User: A tryptophan sits in a loop at my target site on transcription initiation factor TFIID subunit 14 from Saccharomyces cerevisiae. How do swaps in my 92-residue minibinder fare there?

Target: GSHMVATVKRTIRIKTQQHILPEVPPVENFPVRQWSIEIVLLDDEGKEIPATIFDKVIYHLHPTFANPNRTFTDPPFRIEEQGWGGFPLDISVFLLEKAGERKIPHDLNFLQESYEVEHVIQIPLNKPLLTEELAKSGST

Starting binder: GLERLRELVIRLMLTEDPEEFFRLAKEAIKEVEKMKPLLDEKFKKLFEEMKEQVKEKEKQAGDKEKTRLFMRRAGNFFMHALLQIKAAKARQ

The predicted pose of the binder on its target:
Amino acid sequence: GSHMVATVKRTIRIKTQQHILPEVPPVENFPVRQWSIEIVLLDDEGKEIPATIFDKVIYHLHPTFANPNRTFTDPPFRIEEQGWGGFPLDISVFLLEKAGERKIPHDLNFLQESYEVEHVIQIPLNKPLLTEELAKSGST
Amino acid sequence: GLERLRELVIRLMLTEDPEEFFRLAKEAIKEVEKMKPLLDEKFKKLFEEMKEQVKEKEKQAGDKEKTRLFMRRAGNFFMHALLQIKAAKARQ
Repeated sequence: GSHMVATVKRTIRIKTQQHILPEVPPVENFPVRQWSIEIVLLDDEGKEIPATIFDKVIYHLHPTFANPNRTFTDPPFRIEEQGWGGFPLDISVFLLEKAGERKIPHDLNFLQESYEVEHVIQIPLNKPLLTEELAKSGST
Repeated sequence: GLERLRELVIRLMLTEDPEEFFRLAKEAIKEVEKMKPLLDEKFKKLFEEMKEQVKEKEKQAGDKEKTRLFMRRAGNFFMHALLQIKAAKARQ
């Protein structure tokens, strides 16, 4: 046997927006854009609610950024940046009470002005404050 | 030289074809090697890592989505290399 902890599933939504900054000169003819990423939790009816099950989020940006690991502690963990090219990144979300890190792949791209991607994550039920927060978004 | 690297980087940023990407990436690596002293020390280390990643990813059969994501990551890297080299040459 193994030491199994009961778990539940929750859905996070990663919300990405971008637009061209026409007043900023292009870089090698690539437009410079403002982009942003936010993270929310979905409840059992699919409604967006604050992702209060995480106490921090780290965006692991392309290594050529200054200070590429960007940490946010307040929902919706919003990052804003400027850039001329999209890139894949990993997003680390940290569950309350050190209940675990989940690494979520995300593709920052400029194909749409706004897009959303959903990820299902497994969350343990072995931490009391985390379990209390989980009850806001569904069964525990 | 610089102008050749610029041409390669623009194509790398735009191509969706993995075979073309890897051919161009190998050429871009050769151009960056010629101008490597113009890179700062941190970027030289990133460049060595990128060279190995290009070799590894070209050999890996299969996952089109993972290859596409790598191509975008690598394209961004080579654009940054170009910009650093341009800045260094402008100071000469």

Reply: Each effect I describe is judged from a predicted complex, so structures and outcomes alike are computed, not measured. Every variant is built on and compared with the template, the best design so far.

User: Binder Arg6, in helix 1, forms a salt bridge with target Glu28. Arg72, in helix 4, forms one with target Asp107 and hydrogen-bonds to Leu108's backbone. Does R6H with R72L strengthen or weaken binding?

Reply: It is predicted to weaken it greatly. The binder finds no reliable placement, so contacts cannot show which swap is responsible.

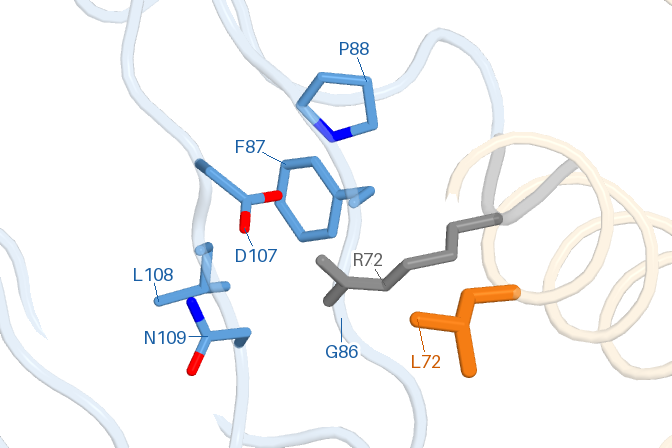
R72L near target Asp107 and Leu108, with the old side chain gray, the new one orange and target residues blue. These views use one predicted model apiece and draw its polar contacts as dashes; the text goes by what most predictions agree on, which may be fewer bonds.

User: In helix 4, Leu69 touches target Pro88 and Asp107, and Met79 touches target Glu28, Phe30 and Trp84. What does L69K with M79F bring?

Reply: Decline, as modelled. Lys69 keeps Asp107 but loses Pro88, while Phe79 adds target Val27, and binder Met13 leaves Trp84. Lost nonpolar packing or the rigid new ring may be the cost.

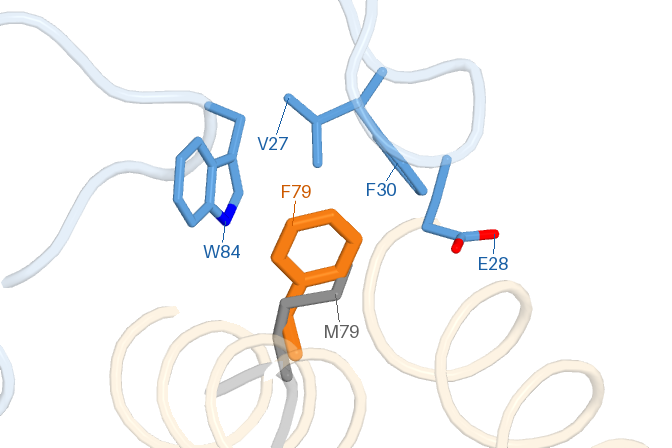
M79F beside target Val27, Glu28, Phe30 and Trp84.

User: What would you expect from L69A with R72M, which replaces two neighbors of target Asp107?

Reply: Probably weaker binding. Ala69 retains target Pro88 and Met72 lies against target Gly86 and Phe87. Neither reaches Asp107, and losing both contacts together may matter.

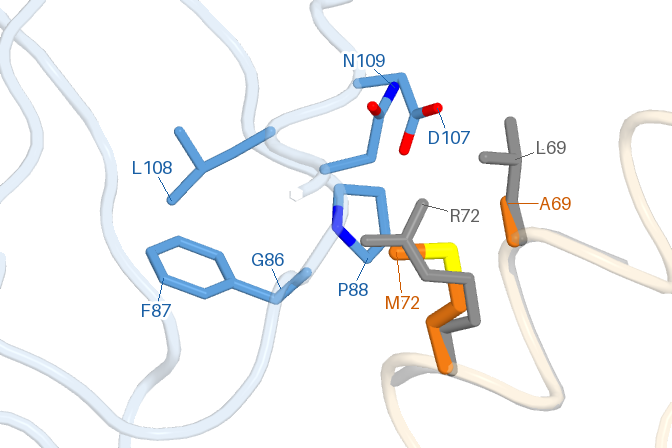
R72M and L69A near target Gly86, Phe87, Pro88 and Asp107.

User: R6H with M79I changes two residues touching target Glu28. I need a binder at least as good as the template. Does this clear the bar?

Reply: No, it is predicted to fall far short, with no dependable docking. Both variants that fail to dock share His6, which casts suspicion on it without isolating it.

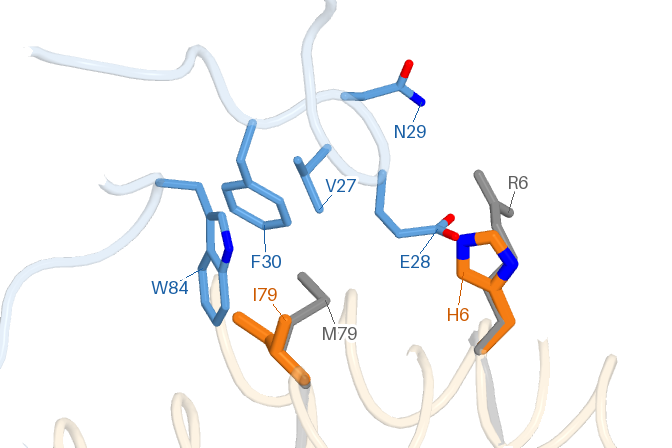
M79I and R6H, laid onto the template's pose, near target Glu28, Phe30 and Trp84.

User: Arg73, in helix 4, rests against target Pro63 and Pro88, and its backbone hydrogen-bonds to target His62. Does R73Y lose affinity?

Reply: No, predicted affinity rises sharply, making this the template. Tyr73 keeps those contacts and also packs against His62, while binder Asn76 bonds to target Gly85's backbone. A flat aromatic ring likely suits the histidine and proline rings better than flexible arginine does.

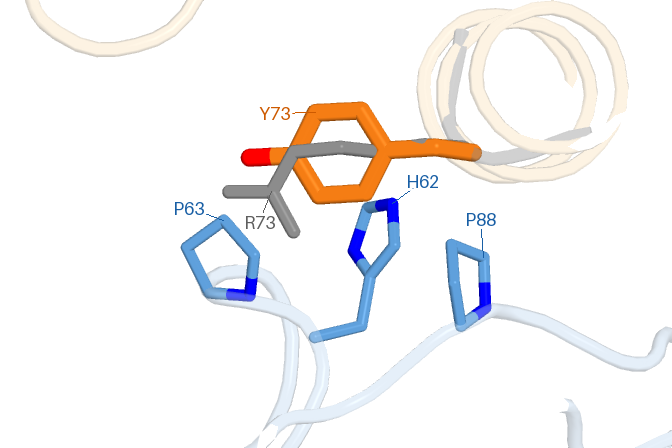
R73Y among target His62, Pro63 and Pro88.

User: Binder Arg72 now touches target Gly86 and Phe87 and pairs with Asp107. Is binding gained or reduced with R72Y?

Reply: Greatly reduced, in the prediction. Tyr72 loses the salt bridge and only grazes the target. A bulky ring may fit poorly against this stretch.

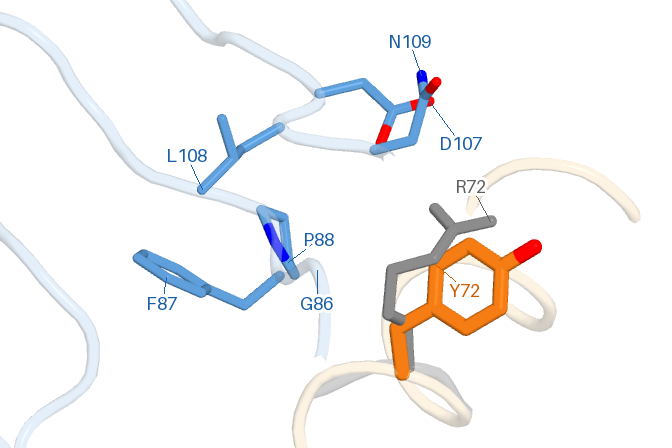
R72Y near target Gly86, Phe87, Pro88 and Asp107.

User: Asn76, in helix 4, contacts target His62 and Trp84 besides bonding to Gly85. Does N76V strengthen or weaken binding?

Reply: It is predicted to strengthen it, and joins the template. Val76 gives up the hydrogen bond but packs against all three residues. A compact nonpolar group probably suits these aromatic neighbors and costs less to bury than an amide.

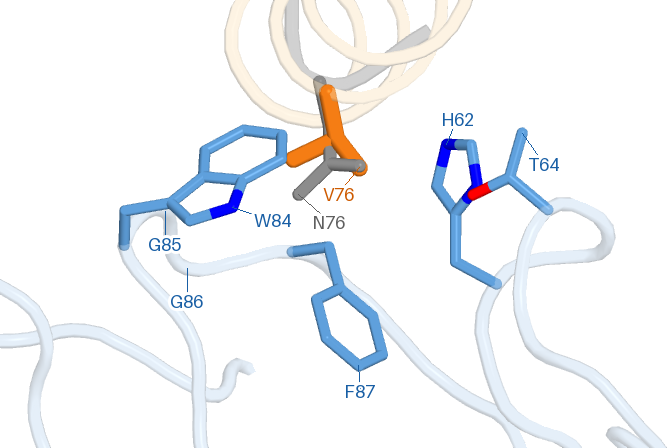
N76V beside target His62, Trp84 and Gly85.

User: Binder Tyr73 meets target His62, Pro63 and Pro88, and Leu83, further along helix 4, meets target Val27. A verdict on Y73R with L83K?

Reply: Decline, and a steep one as computed. Arg73 keeps its backbone bond but packs only against Pro88, while Lys83 still touches Val27. This fits the tyrosine ring mattering, though lysine may share the blame.

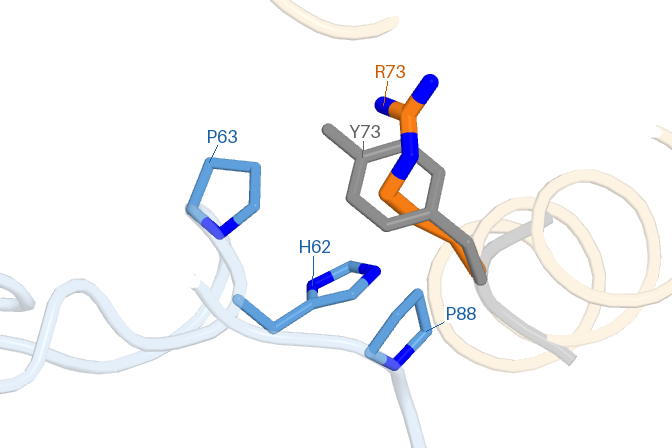
Y73R among target His62, Pro63 and Pro88.

User: Phe43, in helix 3, touches target Thr64, and binder Arg72 contacts target Gly86 and Asp107. What would you expect from F43M with R72S?

Reply: Stronger binding is expected, and both swaps enter the template. Met43 keeps Thr64, while Ser72 just brushes the target. Binder Lys42 now reaches Thr64, and binder Arg68 regains a salt bridge with Asp107. Small serine may let the helix settle while Arg68 supplies the charge, but neither swap is isolated.

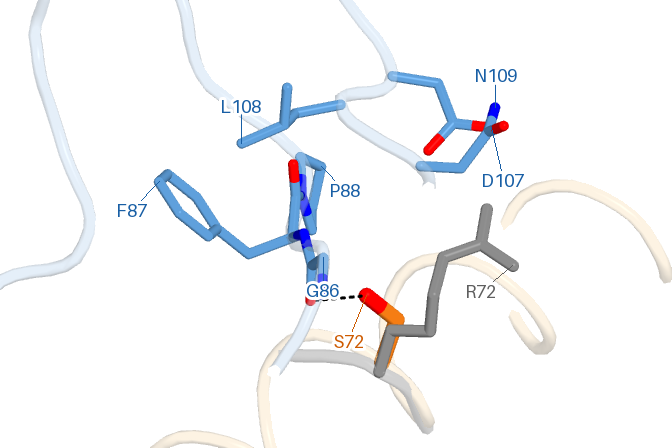
R72S near target Gly86, Phe87, Pro88 and Asp107.

User: R68V removes that helix 4 bridge to target Asp107. Is the variant at least as good as the template?

Reply: Yes, it is predicted to match it, so the template stays. Val68 makes no lasting target contact. The bridge may add little, as is common for charge pairs exposed to water.

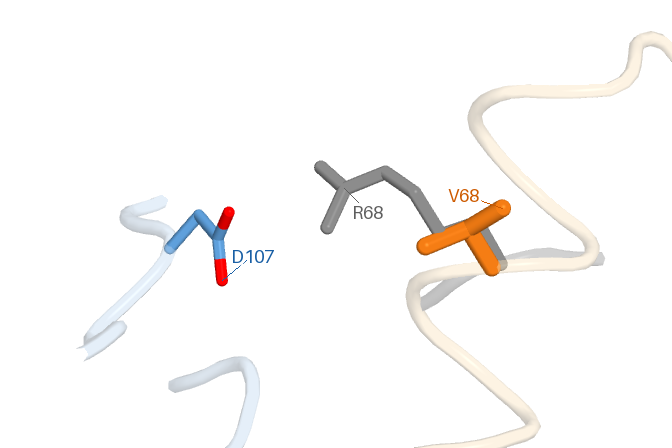
R68V near target Asp107.

User: Binder Leu69 touches target Pro88 and Asp107. His80, also in helix 4, hydrogen-bonds to target Thr64 and touches Trp84. Does L69M with H80T lose affinity?

Reply: No, predicted affinity is preserved, and the template stands. Met69 keeps both partners, while Thr80 only packs against Thr64. Methionine seems an adequate substitute, and the histidine's bond looks dispensable.

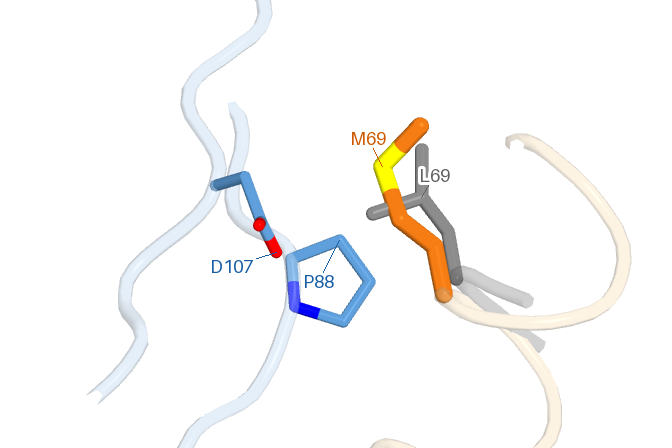
L69M beside target Pro88 and Asp107.

User: Phe21, in helix 2, has no consistent target contact. Is binding gained or reduced with F21A?

Reply: Neither; modelled binding is about the same, and the swap is not kept. Ala21 also stays off the target, which probably explains it.

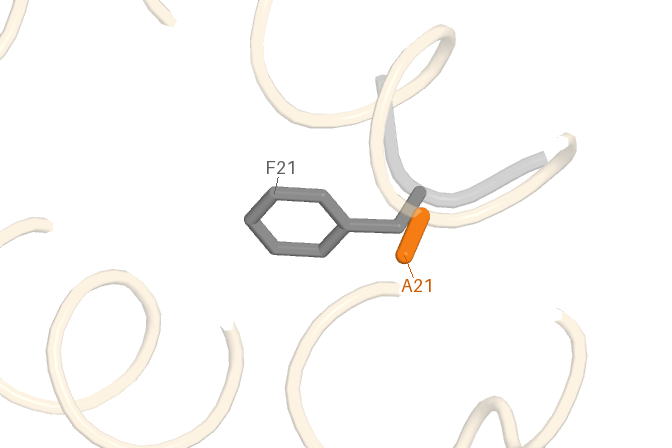
F21A, with no target residue close enough to draw.

User: Binder Arg6 pairs with target Glu28, which Leu82 in helix 4 also touches. Does R6P with L82M strengthen or weaken binding?

Reply: Neither; predicted binding holds about level, leaving the template in place. Met82 keeps Glu28, while Pro6 loses it. Losing this salt bridge alone therefore seems unlikely to explain the His6 variants.

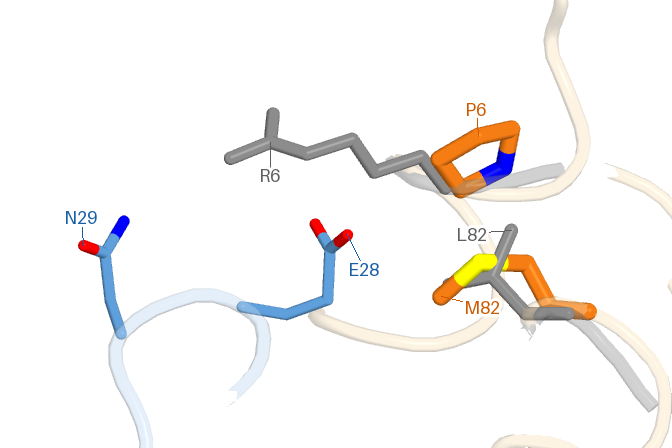
R6P and L82M near target Glu28 and Asn29.

User: Ile10, in helix 1, leans on target Phe30. What is the effect of I10W?

Reply: None, as predicted, so Ile10 stays. Trp10 keeps Phe30 and adds target Asn29, suggesting that extra bulk along this loop earns little.

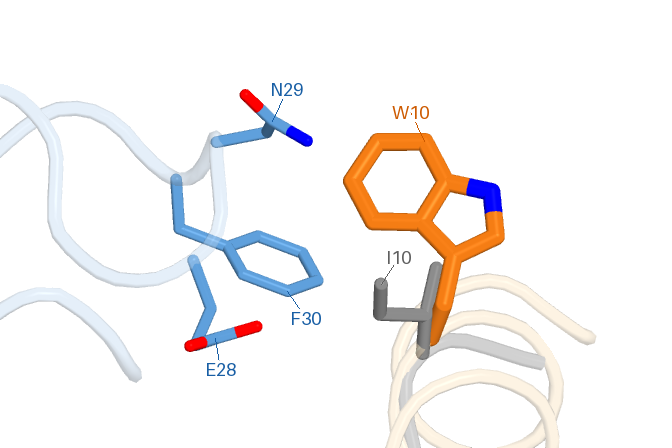
I10W beside target Glu28, Asn29 and Phe30.

User: Met13, in helix 1, lies against target Phe30 and Trp84, and binder Arg68 pairs with target Asp107. What, if anything, should M13E with R68A do?

Reply: Probably nothing to predicted binding, and neither is carried forward. Glu13 still touches both rings, perhaps through its methylene groups. Ala68 loses Asp107, again suggesting that bridge is optional.

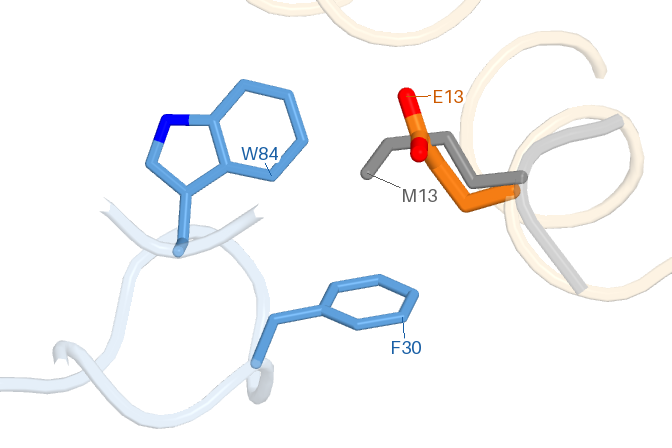
M13E beside target Phe30 and Trp84.

User: M13R puts a positive charge where methionine meets those same target rings. Does it measure up to the template?

Reply: Yes, it matches the template in the prediction without replacing it. Arg13 keeps both contacts and adds a hydrogen bond to target Trp84's backbone. Reach may matter more here than charge.

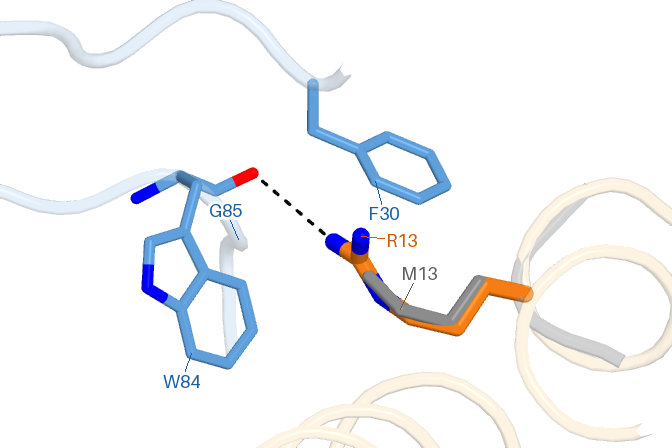
M13R beside target Phe30, Trp84 and Gly85.

User: Which design is best overall, and what does this target want?

Reply: The best carries F43M, R72S, R73Y and N76V. It has a confidently modelled interface and is predicted to bind far better than the start.

Final binder: GLERLRELVIRLMLTEDPEEFFRLAKEAIKEVEKMKPLLDEKMKKLFEEMKEQVKEKEKQAGDKEKTRLFMSYAGVFFMHALLQIKAAKARQ

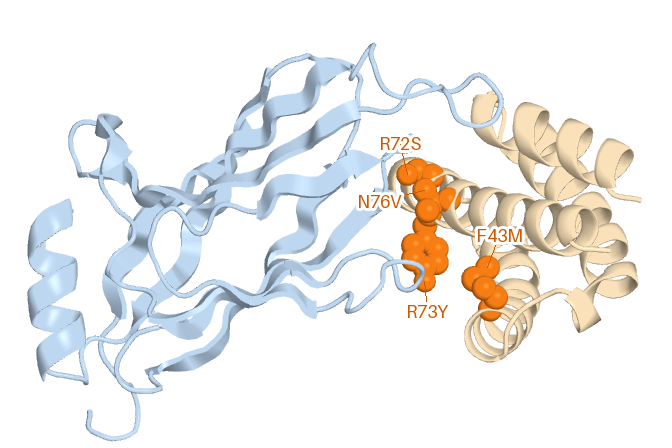
The final complex, with the target pale blue, the binder pale orange and side chains that differ from the start as orange spheres.

The predictions favor an interface carried by binder helix 4. The clearest preferences are tyrosine at 73, against target His62, Pro63 and Pro88, and compact nonpolar valine at 76, against target His62, Trp84 and Gly85. Serine at 72 and methionine at 43 are favored as a pair. Leucine or methionine suits binder position 69, and Met79 and Leu83 are the cautious choices, since their replacements fare worse but always accompany other swaps.

Binder positions 10, 13, 21, 68, 80 and 82 tolerate the swaps tried. The predictions argue against tyrosine at 72 and arginine at 73 and, less certainly, against histidine at 6 and leucine or methionine at 72. Overall, they favor close packing around the target's rings over any single salt bridge.